Mutational analysis of a nanobody designed against a putative Corynebacterium endonuclease

The starting design was a 118-residue nanobody that sat against a helix and neighbouring loops of a putative PDDEXK endonuclease from Corynebacterium. All structures and binding effects described here were computed, and none was tested experimentally.

Target sequence: MPRNRRSAKQAGTRFERTTADYMRDVTGQPVDRLVKTGAKDRGDVGPFRNAQGDLVAVECKDTSRLELSQWIGEAHAEAVNYGAVTGIVVHKRKGFTAPGKQWVTMTLDDLLTIMGVRND

Starting nanobody: QVQLVESGGGLVQAGGSLRLSCVVSGSISSIYFLGWYRQAPGKQRELVAAIIDGDNIYYVDSVKGRFTISKDNAKKTVYLQMNSLKPEDTADYFCNLAASYNLRDGVWGQGTQVTVSS

Predicted starting complex, target first:
């Protein structure tokens, strides 16, 4: 399936672009696809900041098979390298093309950290 | 205060092996993330391997099958076993430790240099 593999690679790049464009348009932040250096180092799109101005690493996954634990681990390792407070994974929701309707996976600690509401 | 000290770096011929150690000392709260990173001259720092939430292990593709990350909780030590070393593995290697709610402000070691000669 050479054409299907090429289409799948371009679909993944397209997913990153549409995610970045949507985030930029909605938040006003300069979110774009990040340049890869051959290893996971900053996530797939950024820079993106929460309301407190802290960086948040953003991974994008355009696959049908869910690997949430692996994906979150990757996002967190990139957050450590990037100096972000944590990382999240934006991933394809079956049957939806609109970027605002896609899934985002994070841990509960991630959510509380991103929202800036921790008291501990 | 938590401190990380890496050791085990050095010069090795291609195809050889090294074992890096990262000794954790000081007051330790919850440990979520234990990772090895590397930085070659003129390049950005990159993830090599990590143990996340006690038992979830991740490797960058370029080291899968050659490197093994492990830990010894009794010795408070994180290891990186590096086999089948290649010249492109030449870098400064750093360990990092962080809590799940404080990934940004985790602790970095000073690094240990690995040089792989052809």
């Amino acid at each position: 399936m050479p054409r299907n593999r090429r289409s799948a690679k371009q679909a993944g790049t397209r997913f990153e672009r549409t995610t970045a464009d949507y985030m930029r348009d909605v938040t006003g932040q300069p979110v774009d696809r990040l340049v890869k250096t051959g290893a996971k180092d900053r996530g797939d799109v950024g820079p993106f900041r929460n309301a407190q101005g802290d960086l948040v690493a953003v991974e994008c996954k355009d696959t049908s098979r869910l690997e949430l634990s692996q994906w979150i681990g990757e996002a967190h390792a990139e957050a450590v390298n990037y100096g972000a407070v944590t990382g999240i994974v934006v991933h394809k929701r079956k049957g939806f093309t609109a970027p605002g309707k896609q899934w985002v996976t994070m841990t509960l600690d991630d959510l509380l950290t991103i929202m800036g509401v921790r008291n501990d | 205060q938590v401190q990380l000290v890496e050791s085990g770096g050095g010069l090795v011929q291609a195809g050889g092996s090294l074992r890096l150690s990262c000794v954790v000392s000081g007051s330790i709260s919850s440990i979520y993330f234990l990772g090895w990173y590397r930085q070659a001259p003129g390049k950005q720092r990159e993830l090599v391997a990590a143990i996340i939430d006690g038992d979830n292990i991740y490797y960058v593709d370029s080291v899968k099958g050659r490197f093994t990350i492990s830990k010894d909780n009794a010795k408070k030590t994180v290891y990186l076993q590096m086999n089948s070393l290649k010249p492109e593995d030449t870098a400064d290697y750093f360990c990092n430790l962080a809590a799940s709610y404080n990934l940004r402000d985790g602790v970095w070691g000073q690094g240990t240099q690995v040089t792989v000669s052809s």

With both chains numbered sequentially, the nanobody's CDR1, CDR2 and framework lined the target helix from G73 to N81, while CDR3 reached the target's D54, G83 to T86, D109 and R118. Each variant was built on and compared with the best design so far, called the template. All mutations were in the binder.

Y101E replaced a CDR3 tyrosine that lay against target R118. The binder was then predicted to bind less readily. The glutamate formed a salt bridge with R118 but also sat near the target's D109, and repulsion between these acids may have outweighed the gain. Binder Y32 also lost contact with target H76.

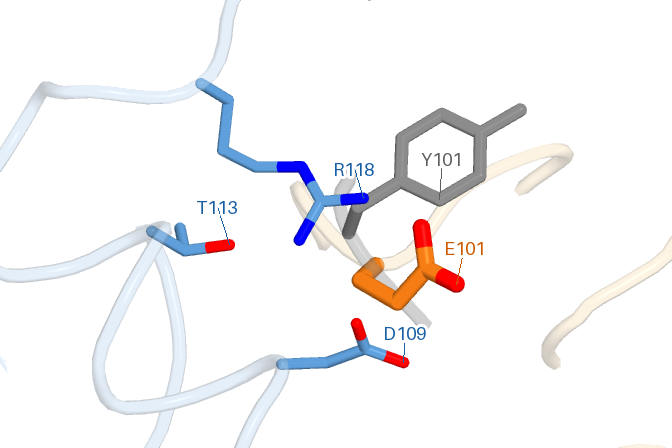
Y101E near target D109, T113 and R118, with the old side chain gray, the new one orange and target residues blue. Here and below, any dashes link polar atoms that lie close in one sampled model; the text counts only contacts that most of the models share.

F33Y, Y58L and L103I together altered residues touching the target at A77 and V80, at E74, and at H76, V80 and T86, respectively. The combination was expected to weaken binding. All three replacements kept those partners, so the contacts did not explain the decline.

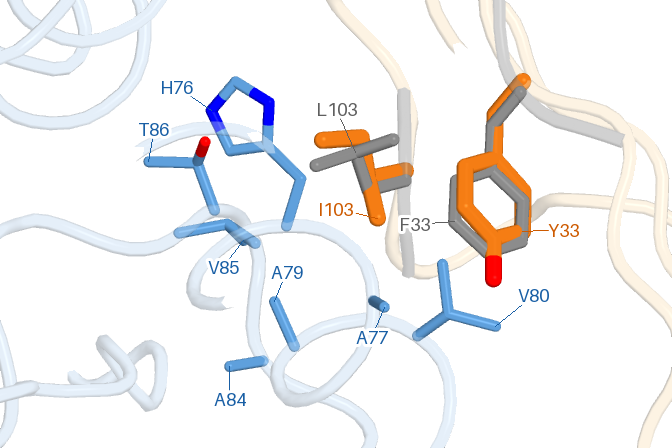
L103I and F33Y with target H76, A77, A79, V80 and A84 to T86.

D53E lengthened a CDR2 side chain that had no lasting hold on the target. In silico, affinity was on par with the template, which was retained. The glutamate came near the like-charged target D109 and binder S100 lost its hydrogen bond to that residue, while binder L103 gained a backbone hydrogen bond with target V85. These changes may have offset one another.

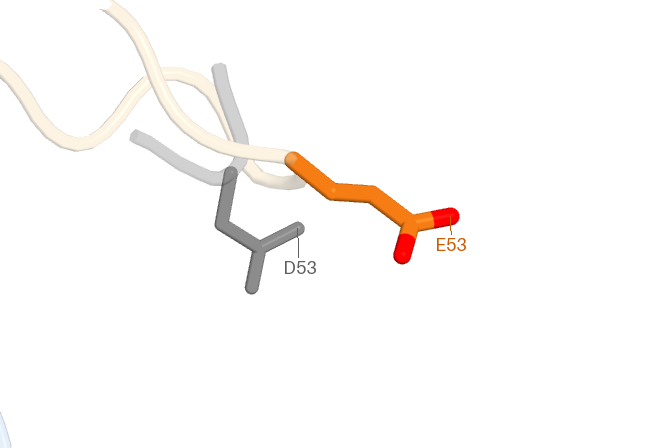
D53E, with no target residue near enough to draw.

A98V enlarged a CDR3 residue that made no consistent target contact. With it, the binder likely ranked above the template, and the mutation was carried forward. The valine only grazed target V80, but binder N102 and L103 now met target V85, the latter with a backbone hydrogen bond. Although the S100 hydrogen bond was lost, the branched side chain may have helped seat the loop.

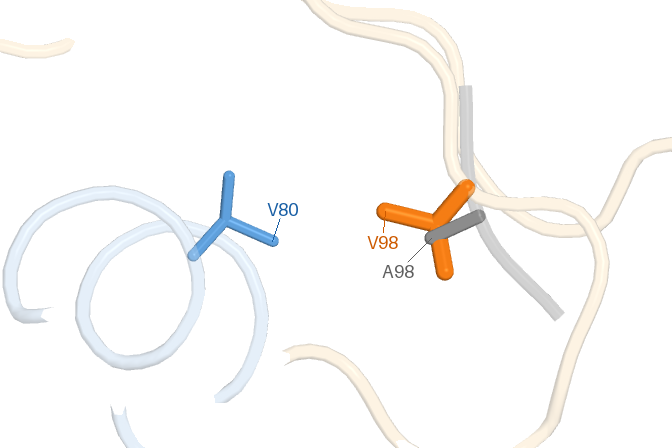
A98V beside target V80.

S30N, Y32D and N56T came next. Of the original residues, only Y32 engaged the target, resting against H76 and hydrogen bonding to it. The modelled binder bound far less readily and could not be placed reliably. Loss of the aromatic ring was a plausible cause, although this variant did not isolate it.

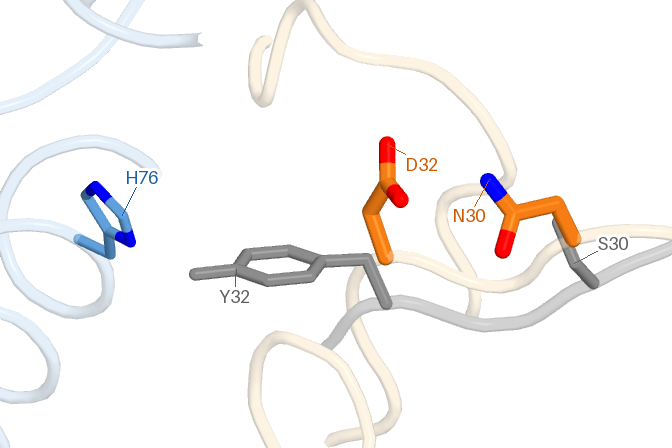
Y32D and S30N with target H76.

Y32N, F33R and Y58F changed the tyrosine on target H76, the phenylalanine on A77 and V80, and the tyrosine on Q70 and E74. Together they were expected to weaken binding. N32 fell out of contact and R33 touched only H76, while F58 kept its partners and added G73. Polar replacements probably covered the helix less well than the two CDR1 rings had.

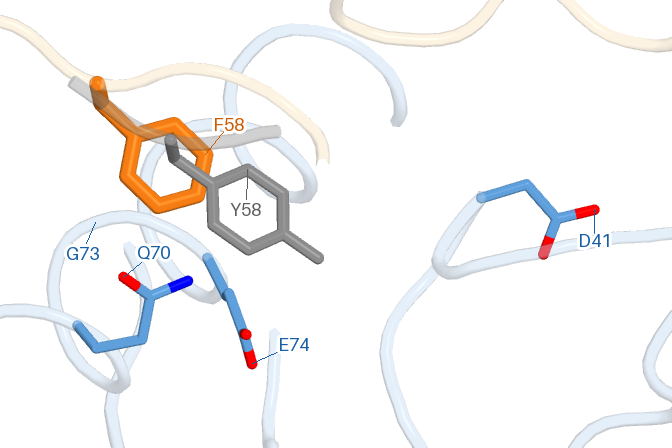
Y58F with target D41, Q70, G73 and E74.

L103K put a charge in place of the CDR3 leucine that nestled among target H76, V80, V85 and T86. Computed affinity declined steeply relative to the template, and no dependable binding mode emerged. Burying a lysine against this largely nonpolar patch would probably be costly.

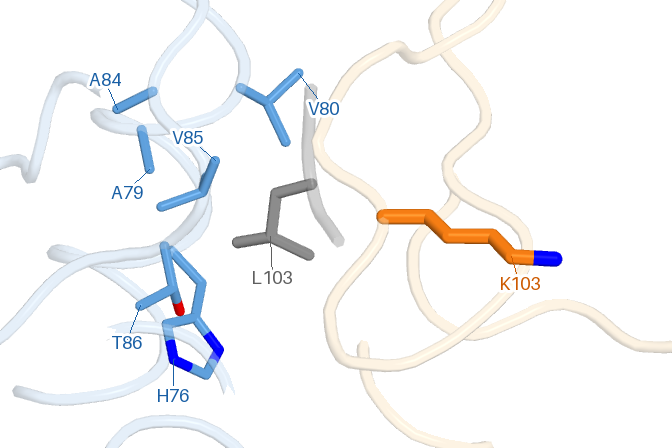
L103K, overlaid on the earlier pose, with target H76, A79, V80 and A84 to T86.

L103S exchanged the same leucine for a small, uncharged polar residue. The binder likely ranked far below the template, again with an uncertain placement. Charge alone therefore seemed insufficient to explain this position's sensitivity, which pointed to a need for hydrophobic bulk.

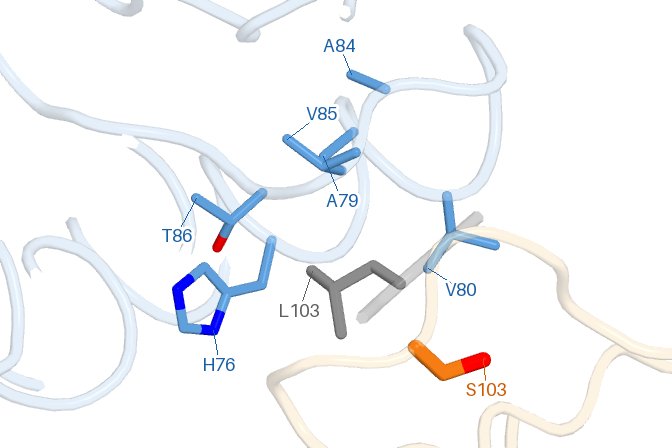
L103S, overlaid on the earlier pose, with target H76, A79, V80 and A84 to T86.

R104Y removed a CDR3 arginine that formed a salt bridge with target D54, lay along G83 and V85, and shared a backbone hydrogen bond with A84. The binder was predicted to bind much less readily, and its position was unresolved. A rigid, neutral ring presumably could not replace a flexible cation beside D54.

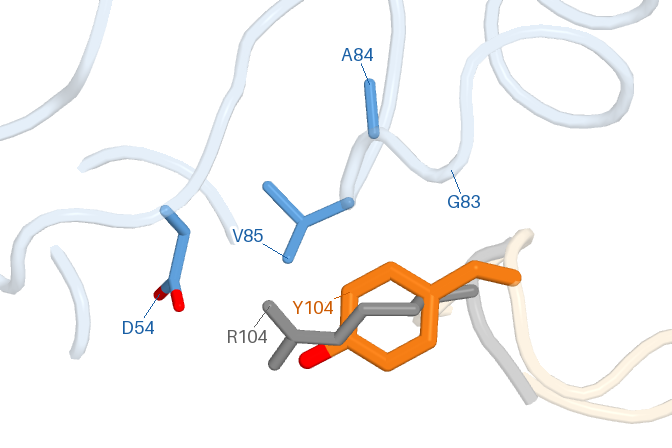
R104Y with target D54, G83, A84 and V85.

N96Y, Y101L and L103Y changed three CDR3 residues at once. N96 had touched target V80, Y101 had contacted R118 and hydrogen bonded to D120, and L103 had occupied the patch beside H76. The set was expected to weaken binding greatly, and it yielded no trustworthy complex. Crowding by the new rings or loss of the tyrosine's hydrogen bonds could each have contributed.

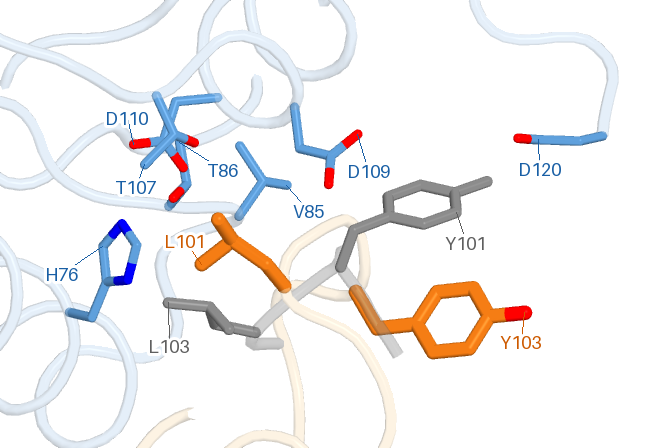
Y101L and L103Y, overlaid on the earlier pose, with target H76, V85, T86, T107, D109, D110 and D120.

N102R replaced a CDR3 asparagine that rested on target V85. In silico, affinity fell below that of the template. The arginine gained a salt bridge and a hydrogen bond with target D120, but the backbone hydrogen bonds from binder L103 to target V85 and binder R104 to target A84 disappeared. Reaching D120 may have pulled the loop out of register.

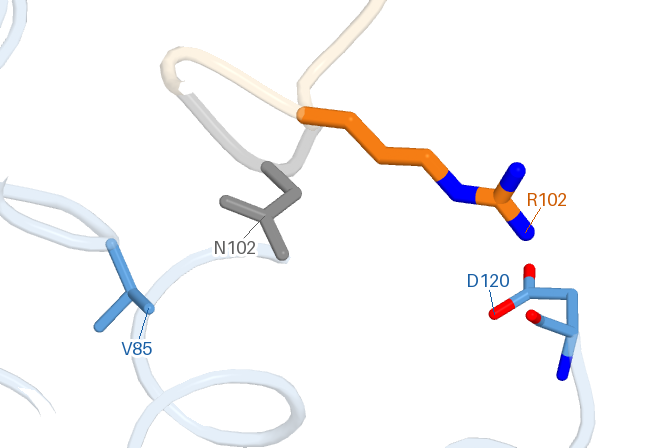
N102R with target V85 and D120.

F33M substituted a flexible hydrophobic chain for the CDR1 ring on target A77 and V80. The binder likely ranked above the template and took its place. The methionine lay against H76 and A77 and may have followed the helix surface more closely, even though several CDR3 contacts with V80 and V85 were lost.

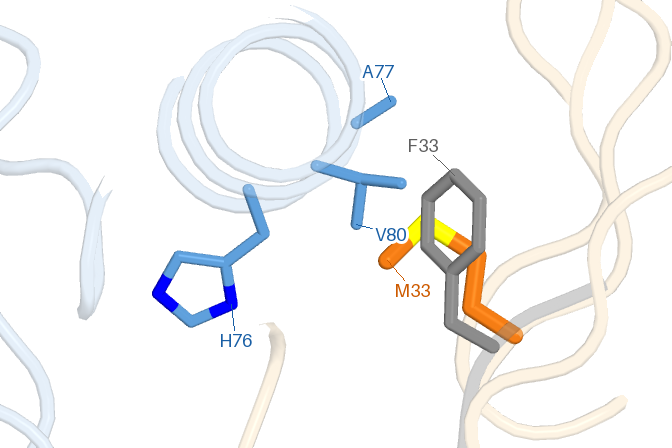
F33M with target H76, A77 and V80.

V98P altered the CDR3 valine that brushed target V80. The modelled binder bound far less readily and had no well-defined position. Proline restricts the backbone and lacks an amide hydrogen, so it may have distorted the base of the loop.

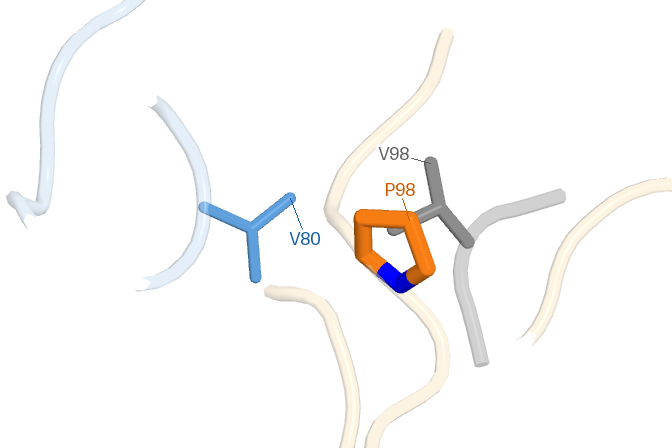
V98P, overlaid on the earlier pose, beside target V80.

Y32D, this time alone, removed the tyrosine that leaned on and hydrogen bonded to target H76. It was expected to weaken binding severely. The aspartate made no sustained contact, and renewed contacts from binder L103 to target V80 and V85 did not compensate. As with the earlier asparagine, a short polar side chain apparently could not reach the histidine.

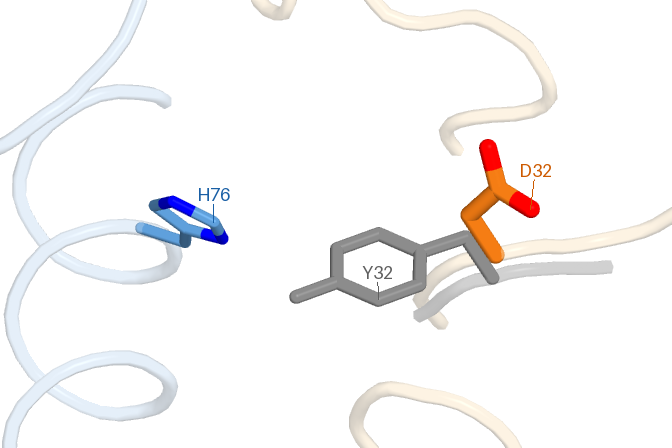
Y32D with target H76.

I31V, D53E and G106N changed one residue in each CDR, none of them in regular contact with the target. Computed affinity improved over the template, and all three were carried forward. Only N106 reached the target, at V80, which framework residues Y37 and W108 ceased to touch. That contact may have helped, and D53E alone had made little difference earlier, but no single mutation could be credited.

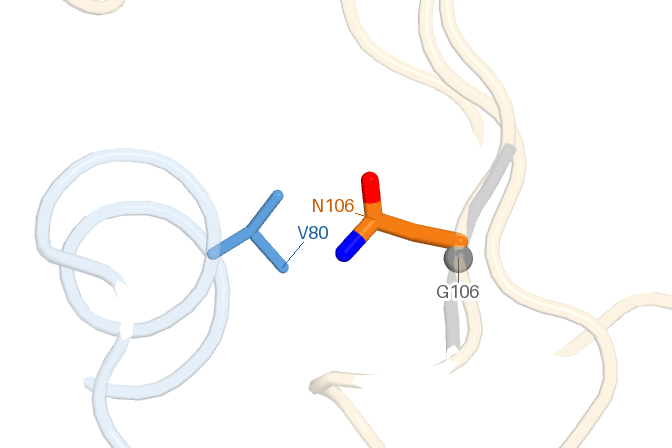
G106N beside target V80.

I52L, A99P and R104K were then combined. I52 had touched target G73, A99 had no stable partner, and R104 had bonded to D54 and the G83 backbone. The binder likely ranked alongside the template, which was kept. L52 still met G73, P99 remained out of contact, and K104 lay on A84 and V85 without the salt bridge. The retained positive charge, or a regained backbone hydrogen bond from binder L103 to target V85, may have cushioned that loss.

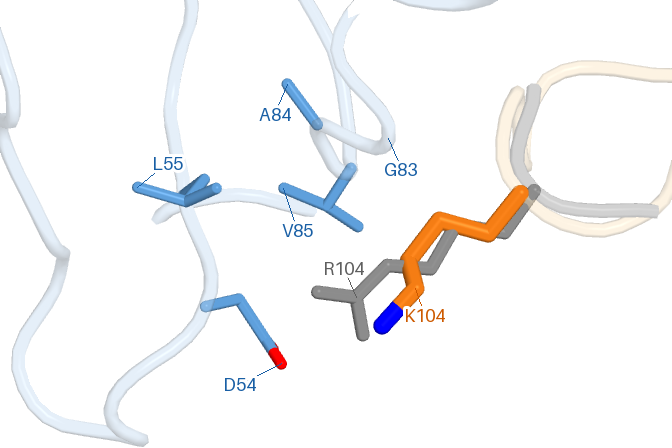
R104K with target D54, L55 and G83 to V85.

I57T, N96L and R104I replaced a CDR2 residue whose backbone bonded to target Q70, an asparagine at the edge of V80, and the arginine paired with D54. The binder was predicted to bind much less readily. T57 only skimmed Q70, while L96 settled on V80 and I104 on A84 and V85. Losing the charge at 104 would fit the tyrosine and lysine results, though the lost Q70 bond could also have mattered.

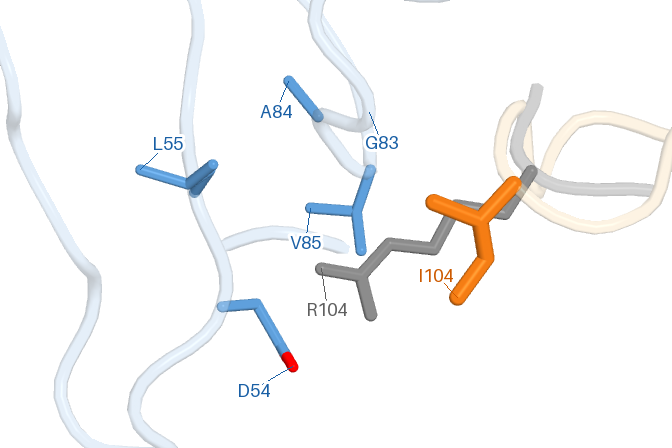
R104I with target D54, L55 and G83 to V85.

L103R replaced the leucine, which now touched target H76 and T86. It was expected to weaken binding sharply, and the complex could not be modelled with confidence. Like lysine and serine, arginine was probably too polar for this site.

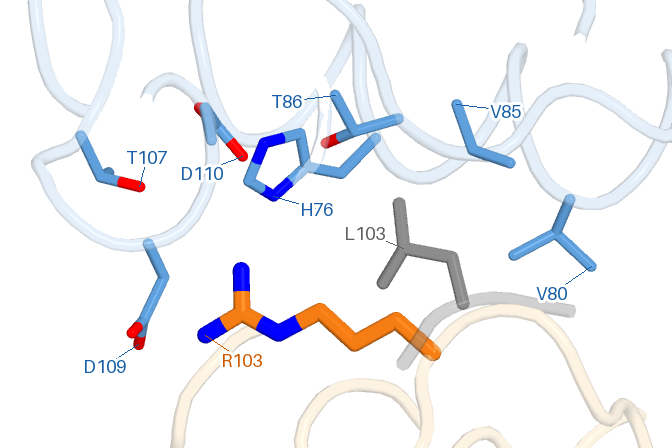
L103R, overlaid on the earlier pose, with target H76, V80, V85, T86, T107, D109 and D110.

The best design overall carried I31V, F33M, D53E, A98V and G106N. It was predicted to bind far better than the starting design, with moderate confidence in its interface.

Final nanobody: QVQLVESGGGLVQAGGSLRLSCVVSGSISSVYMLGWYRQAPGKQRELVAAIIEGDNIYYVDSVKGRFTISKDNAKKTVYLQMNSLKPEDTADYFCNLVASYNLRDNVWGQGTQVTVSS

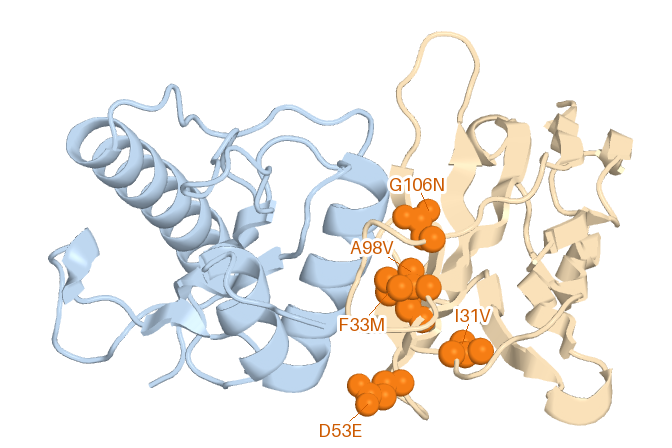
The final complex, with the target pale blue, the binder pale orange and the side chains that differ from the start as orange spheres.

The predictions favored a binder that covered the target helix around H76, A77 and V80 and held CDR3 against the segment from G83 to T86. The preferred binder residues were tyrosine at 32 for H76, flexible hydrophobic methionine at 33, valine at 98 and leucine at 103. Position 104, beside target D54, appeared to need a long, positively charged side chain, and tyrosine at 101 suited target R118 and D120. Framework Y37 and R45 also held the target at A77 and N81, and CDR2 met Q70, G73 and E74, although none of these contacts was probed in isolation. The models disfavored short polar residues at 32, polar or charged residues at 103, proline at 98 and neutral replacements at 104. They also disfavored salt bridges gained at the price of a nearby like charge, as at 101, or of backbone hydrogen bonds, as at 102.